# Varying an antibody Fv against an EfeO-type cupredoxin-like domain

The site on this bacterial EfeO-type cupredoxin-like domain-containing protein posed a problem of mixed chemistry. Its loops and adjoining strands placed acidic, basic and hydrophobic side chains close together. A binder covering such a surface has to displace water from the nonpolar parts while compensating any polar groups that it buries along with them.

Target sequence: MAGNVIDIAADMGGFDRKTVRVRAGEPVTVRLTSLDNSHHTDGGGRHQWAVEELGVNIVAPPLGSSYRTFTPDKPGTYTFYCDICCGGRANPAMSGKLIVAG

Starting Fv: VH: QVQLQQSGPRLVRPSQTLSLTCAISGDSVSAILVFWSWIRQSPSRGLEWLGRTDYMDSFYNDYAVSVKSRITVNPDTSRNQFTLQLNSVTPEDTALYYCARHGYDEDEDNVNAFAYWGQGTLVTVSS VL: QSALTQPASVSGSPGQSITISCTGTSSDLGFVTSVNWYQQHPDKAPKVLLYEDDKRASGVSSRFSGSKSGNTASLTISGLQAEDQADYHCSSRDGGGGYVFGGGTKLTVL

Co-folded model of the target and the binder:
Amino acid sequence: MAGNVIDIAADMGGFDRKTVRVRAGEPVTVRLTSLDNSHHTDGGGRHQWAVEELGVNIVAPPLGSSYRTFTPDKPGTYTFYCDICCGGRANPAMSGKLIVAG
Amino acid sequence: QVQLQQSGPRLVRPSQTLSLTCAISGDSVSAILVFWSWIRQSPSRGLEWLGRTDYMDSFYNDYAVSVKSRITVNPDTSRNQFTLQLNSVTPEDTALYYCARHGYDEDEDNVNAFAYWGQGTLVTVSS
Amino acid sequence: QSALTQPASVSGSPGQSITISCTGTSSDLGFVTSVNWYQQHPDKAPKVLLYEDDKRASGVSSRFSGSKSGNTASLTISGLQAEDQADYHCSSRDGGGGYVFGGGTKLTVL
């Protein structure tokens, strides 16, 4: 895995952190862990970490992890979200801020 | 303002069922994105999460592996409460039992830490 | 044994700084998620101090700070006061969707 690894987890109550900070031009790996089992029928226990503007989409299986390494090149504040369950990105618990510092 | 009020017997005999109730005010046991848990504390084991109930399209339960074969957490929407049932108790189940809440809060970023706790119930398992 | 290891006790004098550690004991179960810290005075329920490793809960003094590096989280209390004498617990999620607590640390203010 390239760069720093940033761990973030989600269950139906939301993400375990609402802000992720990274630096422009530096590779980063985000590792998403789902804390819901497969018995949660709303989304099947899967969770997502997605940043639309960066084309990043991570889907973690029930009680499992998935990751993606990417290099954000433009400073700014981006929204990350899970849209699989729980009201989706319209629910504030299922979204947060990715801050890319210059 | 969320408040949790516990009730239930404080003495239980070995092999019987420990039953406790947590009554909720200022929130609903069926609030979506919210988790209602039972946690116990003893000198030898410290704080120990036992299980929870949560609601989306129906109620879901998750239990700690250590008690999974003996525990049931039951939500009751009509009384706005949830109960703990722990079967086949032994003296090792003697502990201070808490109910607690975590999850979505409209005005707070803290969704993962237990911010609301009941007052605690010391349950002694003894013959 | 707890998956999160804390020292059983720490002590300090008024005005000093102290640090309480919380270390994961398994790479598969360690700090997959953010760490929370609770303060517990005698005969009281735990109270949230820090969440998301280092964010202070509402009303918590800036004397309390947190950090996390690798498999170890730390709670630092600066400007130690008599009322800081309490038990301190770290907590995180486990890989089964549950919750794990450290064994707790008793802080004595001398």
């Amino acid at each position: 895995m390239a760069g720093n690894v940033i761990d973030i987890a989600a269950d139906m109550g939301g993400f375990d952190r609402k802000t992720v900070r990274v630096r422009a031009g530096e590779p980063v790996t985000v590792r998403l862990t789902s804390l819901d089992n497969s018995h949660h029928t709303d989304g099947g226990g899967r969770h997502q970490w997605a940043v639309e503007e960066l084309g990043v989409n991570i889907v973690a299986p029930p009680l499992g992890s998935s990751y993606r390494t990417f290099t954000p090149d433009k400073p700014g504040t981006y929204t990350f979200y899970c849209d699989i369950c729980c009201g989706g990105r319209a629910n504030p618990a299922m979204s947060g801020k990715l801050i890319v510092a210059g | 303002q969320v408040q949790l009020q516990q009730s239930g017997p404080r003495l239980v005999r070995p092999s019987q069922t420990l039953s406790l109730t947590c009554a909720i005010s200022g929130d609903s046991v069926s609030a979506i994105l919210v988790f209602w848990s039972w946690i116990r504390q003893s000198p030898s084991r410290g704080l120990e999460w036992l299980g929870r109930t949560d609601y989306m399209d129906s109620f879901y339960n998750d239990y700690a592996v250590s008690v999974k074969s003996r525990i049931t957490v039951n939500p009751d929407t009509s009384r706005n409460q949830f109960t703990l049932q722990l079967n086949s108790v032994t003296p090792e189940d003697t502990a201070l039992y808490y109910c607690a809440r975590h999850g979505y809060d409209e005005d707070e970023d803290n969704v993962n830490a237990f911010a609301y706790w009941g007052q605690g119930t010391l349950v002694t398992v003894s013959s | 044994q707890s998956a999160l290891t804390q020292p059983a006790s720490v002590s300090g004098s008024p005005g000093q700084s102290i640090t309480i550690s919380c270390t994961g004991t398994s790479s598969d179960l360690g700090f997959v998620t953010s760490v929370n810290w609770y303060q517990q005075h005698p005969d009281k329920a735990p109270k949230v101090l820090l969440y998301e490793d280092d964010k202070r809960a509402s009303g918590v003094s800036s004397r309390f700070s947190g950090s996390k590096s690798g498999n170890t989280a730390s709670l630092t209390i600066s400007g130690l006061q008599a009322e800081d004498q309490a038990d301190y617990h770290c907590s995180s999620r486990d890989g089964g969707g549950g919750y794990v607590f450290g064994g707790g640390t008793k802080l004595t203010v001398l």

All structures and binding outcomes described here were computed, and none was measured. Antibody residues are marked HC for the heavy chain or LC for the light chain, and numbering runs sequentially along each chain rather than following an antibody scheme. Each mutant was made from the running best and compared with it, beginning with the starting Fv.

## 1. LC Asp94→Ala

Under LC Asp94→Ala, the predicted affinity moved sharply downward. The aspartate, in CDR-L3, had only grazed target Leu35, yet the mutant could not be placed reliably on the target. So slight a contact did not explain the loss, although the carboxylate may have helped to shape its own loop.

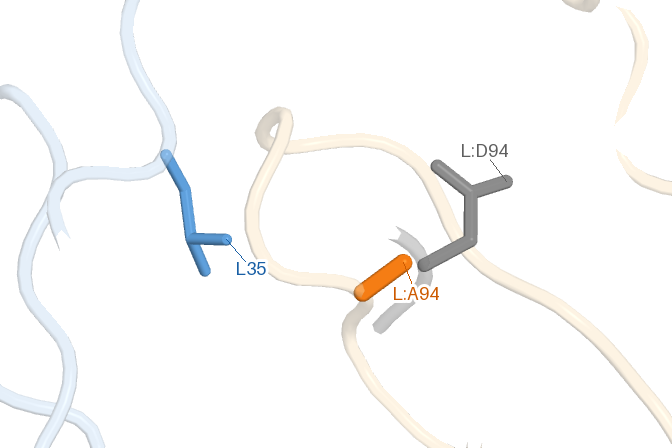
LC Asp94→Ala is laid onto the earlier design's pose near target Leu35, with the old side chain gray, the new one orange and the target blue. Dashes in these pictures mark polar contacts in a single prediction; some don't hold up in repeat predictions, and the text doesn't count them.

## 2. LC Glu52→Asp

With LC Glu52→Asp, binding was expected to be much poorer. This CDR-L2 glutamate had rested against target Asp16 and Arg17 and hydrogen-bonded to the backbone of target Lys18. No trustworthy complex emerged for the mutant. Aspartate keeps the charge but is one methylene shorter, which suggested that reach mattered here.

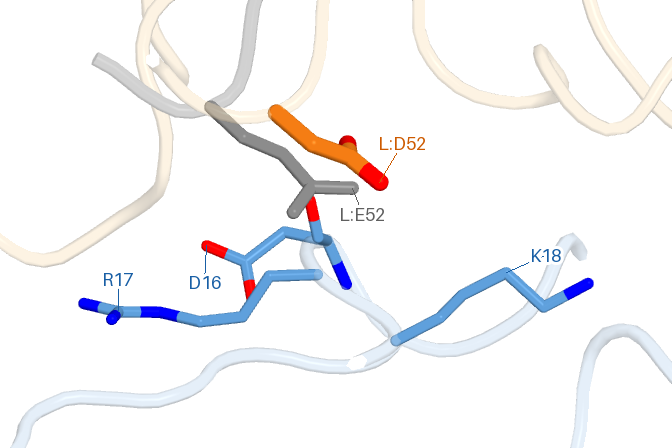
LC Glu52→Asp is shown with target Asp16, Arg17 and Lys18.

## 3. HC Arg52→Trp

The HC Arg52→Trp mutant seemed, as modelled, to bind less strongly than the running best. The arginine, in CDR-H2, had formed salt bridges with target Asp11 and Asp36, while the position of the tryptophan remained uncertain. A bulky, neutral indole was probably a poor replacement for a cation facing these carboxylates.

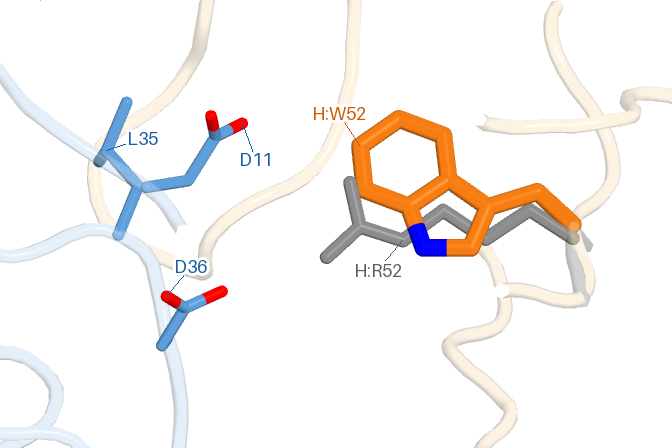
HC Arg52→Trp is shown with target Asp11, Leu35 and Asp36.

## 4. LC Gly95→Trp

Binding was computed for LC Gly95→Trp, and the substitution hurt it. The CDR-L3 glycine had only brushed target Leu63, whereas the tryptophan lay against target Thr33. Elsewhere, HC Tyr60 met target Met12, and LC Thr33 exchanged its contact with target Ala9 for hydrogen bonds to target Asp16 and Arg17. These mostly added contacts did not account for the decline, and the large ring may have strained the loop.

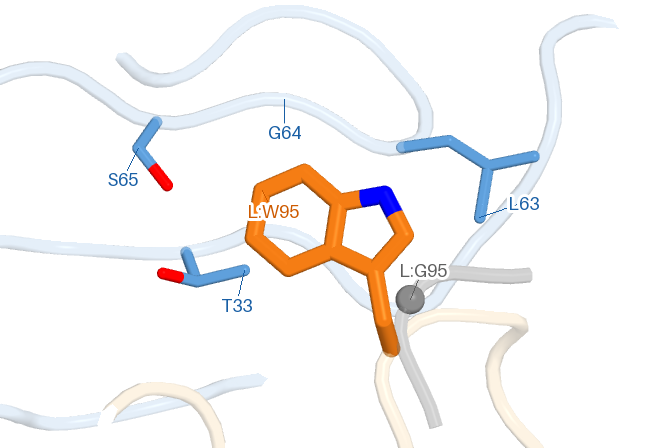
LC Gly95→Trp is shown with target Thr33, Leu63, Gly64 and Ser65.

## 5. LC Gly97→Asp

With LC Gly97→Asp in place, binding was predicted to be poorer. This glycine, also in CDR-L3, had sat at the fringe of target Leu35 and Leu63, and the mutant found no well-defined placement. A carboxylate beside those leucines would plausibly give up water without gaining a partner, although lost backbone freedom could also have contributed.

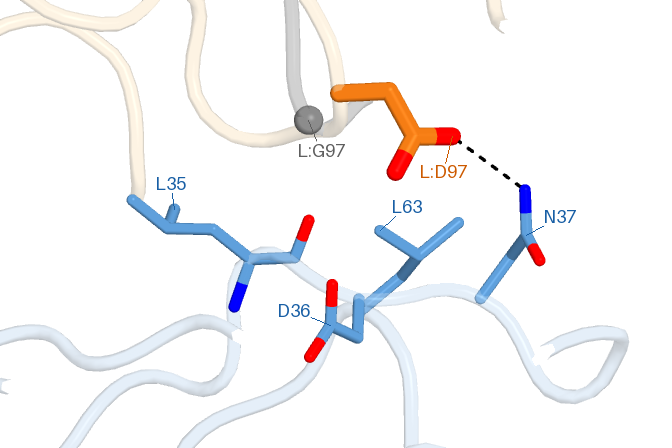
LC Gly97→Asp is shown with target Leu35, Asp36, Asn37 and Leu63.

## 6. LC Arg93→Val

The LC Arg93→Val mutant appeared in the calculation to bind far less strongly than the running best. The CDR-L3 arginine had paired its charge with target Asp11 while leaning on target Leu35. The mutant's binding geometry was unresolved. Valine is hydrophobic enough to suit a leucine, but it is short and cannot form a salt bridge, which probably explained the loss.

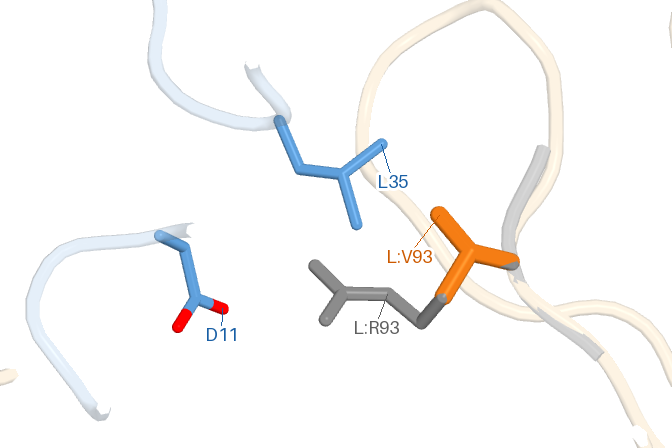
LC Arg93→Val is laid onto the earlier design's pose beside target Asp11 and Leu35.

## 7. HC Met56→Tyr

When binding was evaluated for HC Met56→Tyr, the substitution was predicted to help. The CDR-H2 methionine had nestled against target Met12 and Cys86. Tyrosine kept those contacts, reached target Asp42 and hydrogen-bonded to the backbone of target Gly87. A ring tipped with a hydroxyl seemed to suit a nonpolar patch with a polar rim. This mutant became the running best, and HC Tyr56 was carried forward.

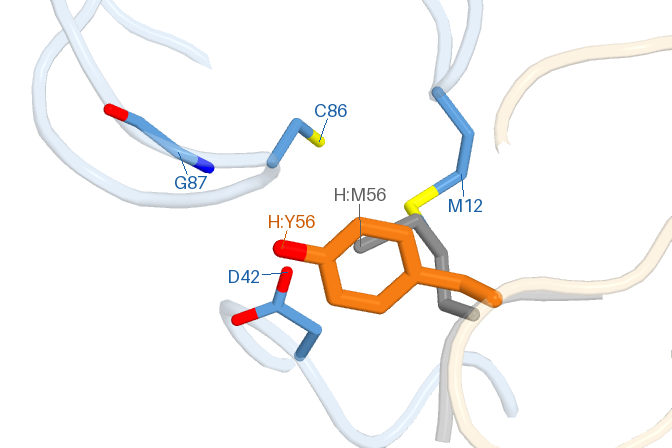
HC Met56→Tyr is shown with target Met12, Asp42, Cys86 and Gly87.

## 8. LC Ser34→Tyr

Under LC Ser34→Tyr, the computed affinity fell steeply. The CDR-L1 serine had fitted closely against target Asp16 and Arg17, with hydrogen bonds to the aspartate involving the backbone of each partner. The mutant gave no dependable model of the complex. Such a close approach probably left too little room for an aromatic ring.

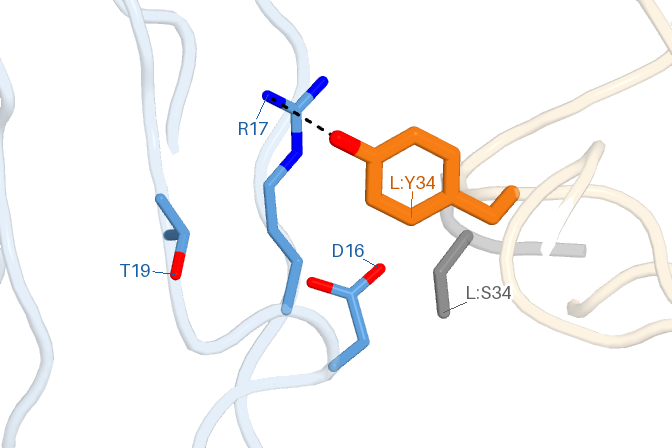
LC Ser34→Tyr is shown with target Asp16, Arg17 and Thr19.

## 9. LC Gly95→Leu

With LC Gly95→Leu, binding was expected to be comparable to that of the running best. Like the glycine, the leucine merely skimmed target Leu63, and it also brushed target Leu35. Elsewhere, HC Phe35 gained contact with target Asp11, and HC Tyr60 with target Met12. The position evidently did not require glycine, so the earlier penalty for tryptophan more likely reflected its size or shape. Glycine was retained.

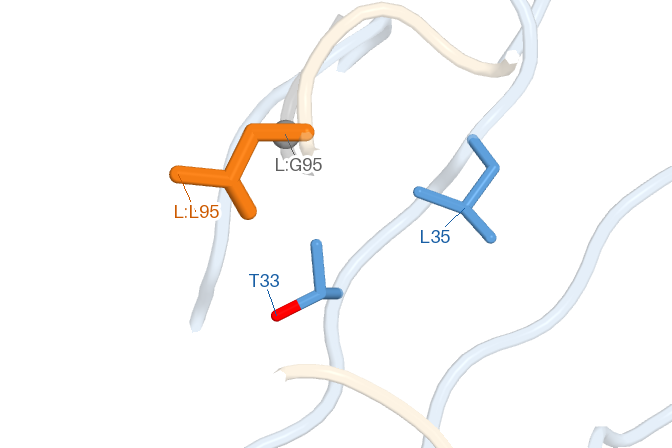
LC Gly95→Leu is shown with target Thr33 and Leu35.

## 10. LC Arg93→Glu

As modelled, the LC Arg93→Glu mutant seemed to bind much less strongly than the running best. No convincing arrangement replaced the arginine's salt bridge to target Asp11 and its contact with target Leu35. Glutamate would bring one negative charge toward another. Since neutral valine had also fared very badly, losing the arginine was probably damaging even without that repulsion.

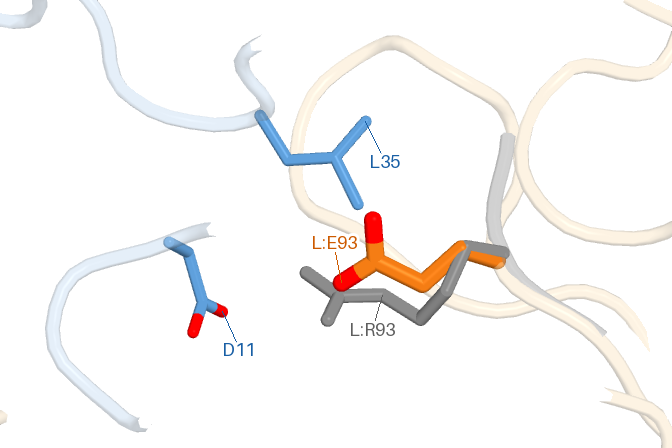
LC Arg93→Glu is laid onto the earlier design's pose beside target Asp11 and Leu35.

## 11. LC Asp53→Ala

Binding was computed for LC Asp53→Ala, which hurt it severely. The CDR-L2 aspartate had made a salt bridge with target Arg17, and without it the Fv could not be positioned with any certainty. Framework residue LC Lys68 also lay near that arginine, so removing the acid may have both broken an ion pair and left like charges uncompensated.

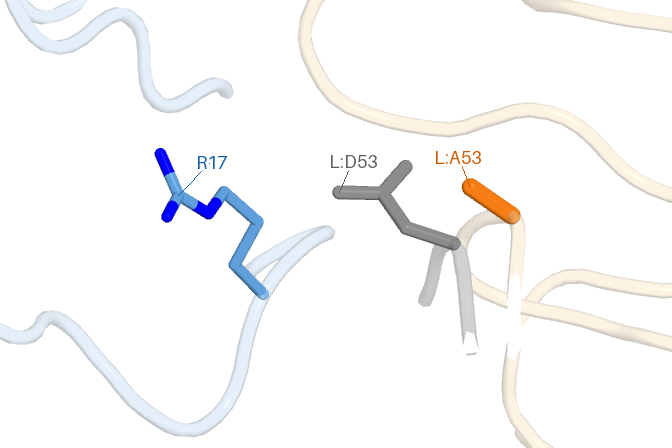
LC Asp53→Ala is shown with target Arg17.

## 12. HC Tyr56→Lys

Under HC Tyr56→Lys, the predicted affinity hardly moved. Lysine still touched target Met12 and Asp42 and formed a salt bridge with the latter, but it lost the contact with target Cys86 and the hydrogen bond to target Gly87. The ion pair apparently offset those losses. Both side chains offer a nonpolar body with a polar tip, which may have been what this position rewarded. Tyrosine stayed in the running best.

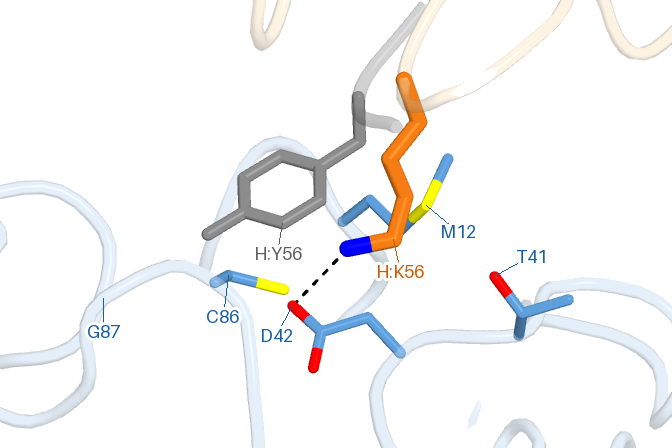
HC Tyr56→Lys is shown with target Met12, Thr41, Asp42, Cys86 and Gly87.

## 13. HC Phe35→Tyr

With HC Phe35→Tyr, binding was predicted to be far poorer. In the running best, this CDR-H1 phenylalanine lay over target Met12 and Gly13. Tyrosine sat against target Asp11 and Met12 instead, hydrogen-bonding to the aspartate and to the methionine's backbone. The new bonds did not explain the result. Burying the hydroxyl may have cost more than they returned, or disturbed the salt bridges around target Asp11.

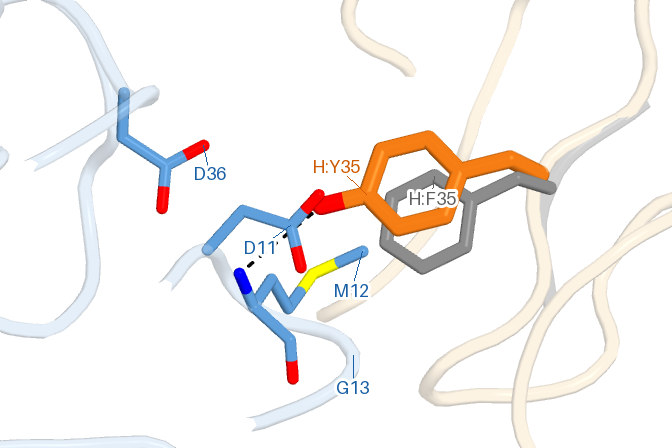
HC Phe35→Tyr is shown with target Asp11, Met12, Gly13 and Asp36.

## 14. HC Tyr60→Lys

The HC Tyr60→Lys mutant seemed, by prediction, to bind about as strongly as the running best. The CDR-H2 tyrosine had leaned on target His40 and hydrogen-bonded to the side chain and backbone of target Thr41. Lysine kept only the histidine contact. The hydrogen bonds therefore appeared to add little, perhaps because water could replace them. The substitution was not carried forward.

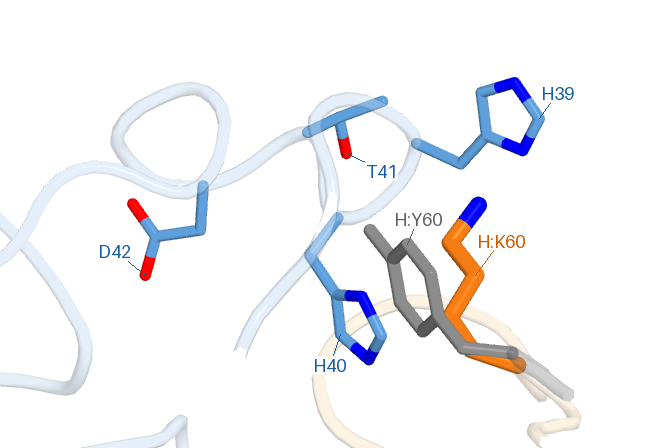
HC Tyr60→Lys is shown with target His39, His40, Thr41 and Asp42.

## 15. HC Leu33→Gly

Binding was modelled for HC Leu33→Gly, which neither helped nor hurt it. The CDR-H1 leucine had made only glancing contact with target Met12, Cys86 and Asn91, and glycine was similarly marginal beside target Met12 and Gly13. HC Phe35 gained contact with target Asp11, while HC Asn112 lost a hydrogen bond to the backbone of target Phe15. The leucine seemed to contribute little in this setting, but it remained in the running best.

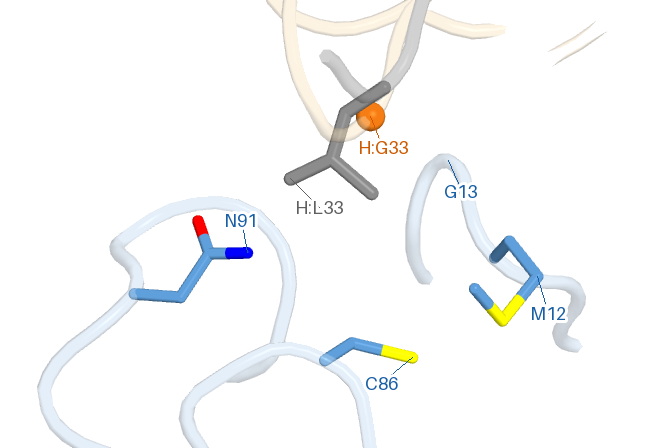
HC Leu33→Gly is shown with target Met12, Gly13, Cys86 and Asn91.

## 16. HC Asp54→Phe

Under HC Asp54→Phe, the predicted affinity moved sharply upward. In the running best, this CDR-H2 aspartate had scarcely reached target Met12 and His40, whereas phenylalanine settled against both. Elsewhere, HC Leu33 closed onto target Cys86, HC Asp62 hydrogen-bonded to target His40, and HC Tyr104 met target Ala93. The bond from HC Asn112 to the backbone of target Phe15 was lost.

Aromatic rings interact well with methionine sulfur and with histidine rings. The gain probably came from filling that space while removing a carboxylate that had no salt bridge. This mutant became the running best.

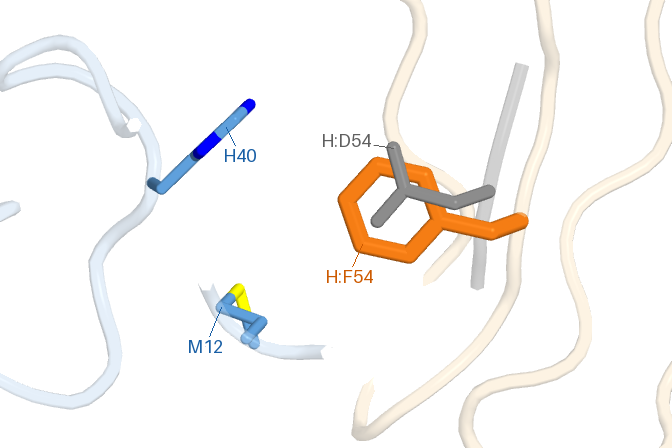
HC Asp54→Phe is shown with target Met12 and His40.

## The resulting design

The best design overall combined HC Met56→Tyr with HC Asp54→Phe, and it was predicted to bind far better than the starting Fv.

Final Fv: VH: QVQLQQSGPRLVRPSQTLSLTCAISGDSVSAILVFWSWIRQSPSRGLEWLGRTFYYDSFYNDYAVSVKSRITVNPDTSRNQFTLQLNSVTPEDTALYYCARHGYDEDEDNVNAFAYWGQGTLVTVSS VL: QSALTQPASVSGSPGQSITISCTGTSSDLGFVTSVNWYQQHPDKAPKVLLYEDDKRASGVSSRFSGSKSGNTASLTISGLQAEDQADYHCSSRDGGGGYVFGGGTKLTVL

Its interface was modelled with confidence. Both new rings lay against target Met12, and HC Tyr56 now hydrogen-bonded to target Asp42. In CDR-H3, HC Tyr104 covered target Pro92 and Ala93, and HC Asp109 formed a salt bridge with target Lys18, although neither position was varied.

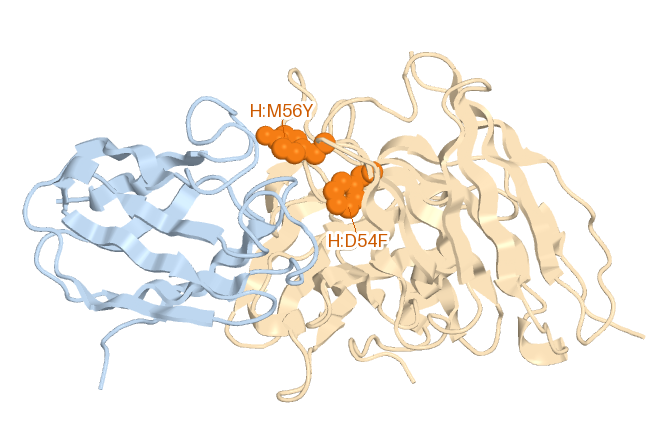
The whole final complex is shown with the target pale blue, the binder pale orange and the side chains from HC Asp54→Phe and HC Met56→Tyr as orange spheres.

## What this target wanted from a binder

The predictions favored aromatic packing around target Met12, with phenylalanine at HC 35 and HC 54. At HC 56 they favored a long side chain whose polar end could reach target Asp42, and tyrosine and lysine served about equally.

Beside that patch, they favored matched charges, with HC Arg52 and LC Arg93 facing target Asp11, and LC Asp53 facing target Arg17. The target loop from Asp16 to Lys18 was better served by a small serine at LC 34 and the full length of glutamate at LC 52. LC Asp94 was also strongly preferred to alanine, despite its slight contact. There was more latitude at HC 33 and HC 60, which tolerated glycine and lysine respectively, and at LC 95, which tolerated leucine.

The predictions argued against removing or reversing the paired charges, shortening LC 52, placing large rings at LC 34 or LC 95, putting an acid at LC 97, or adding a hydroxyl to HC Phe35, even though that hydroxyl came with new hydrogen bonds.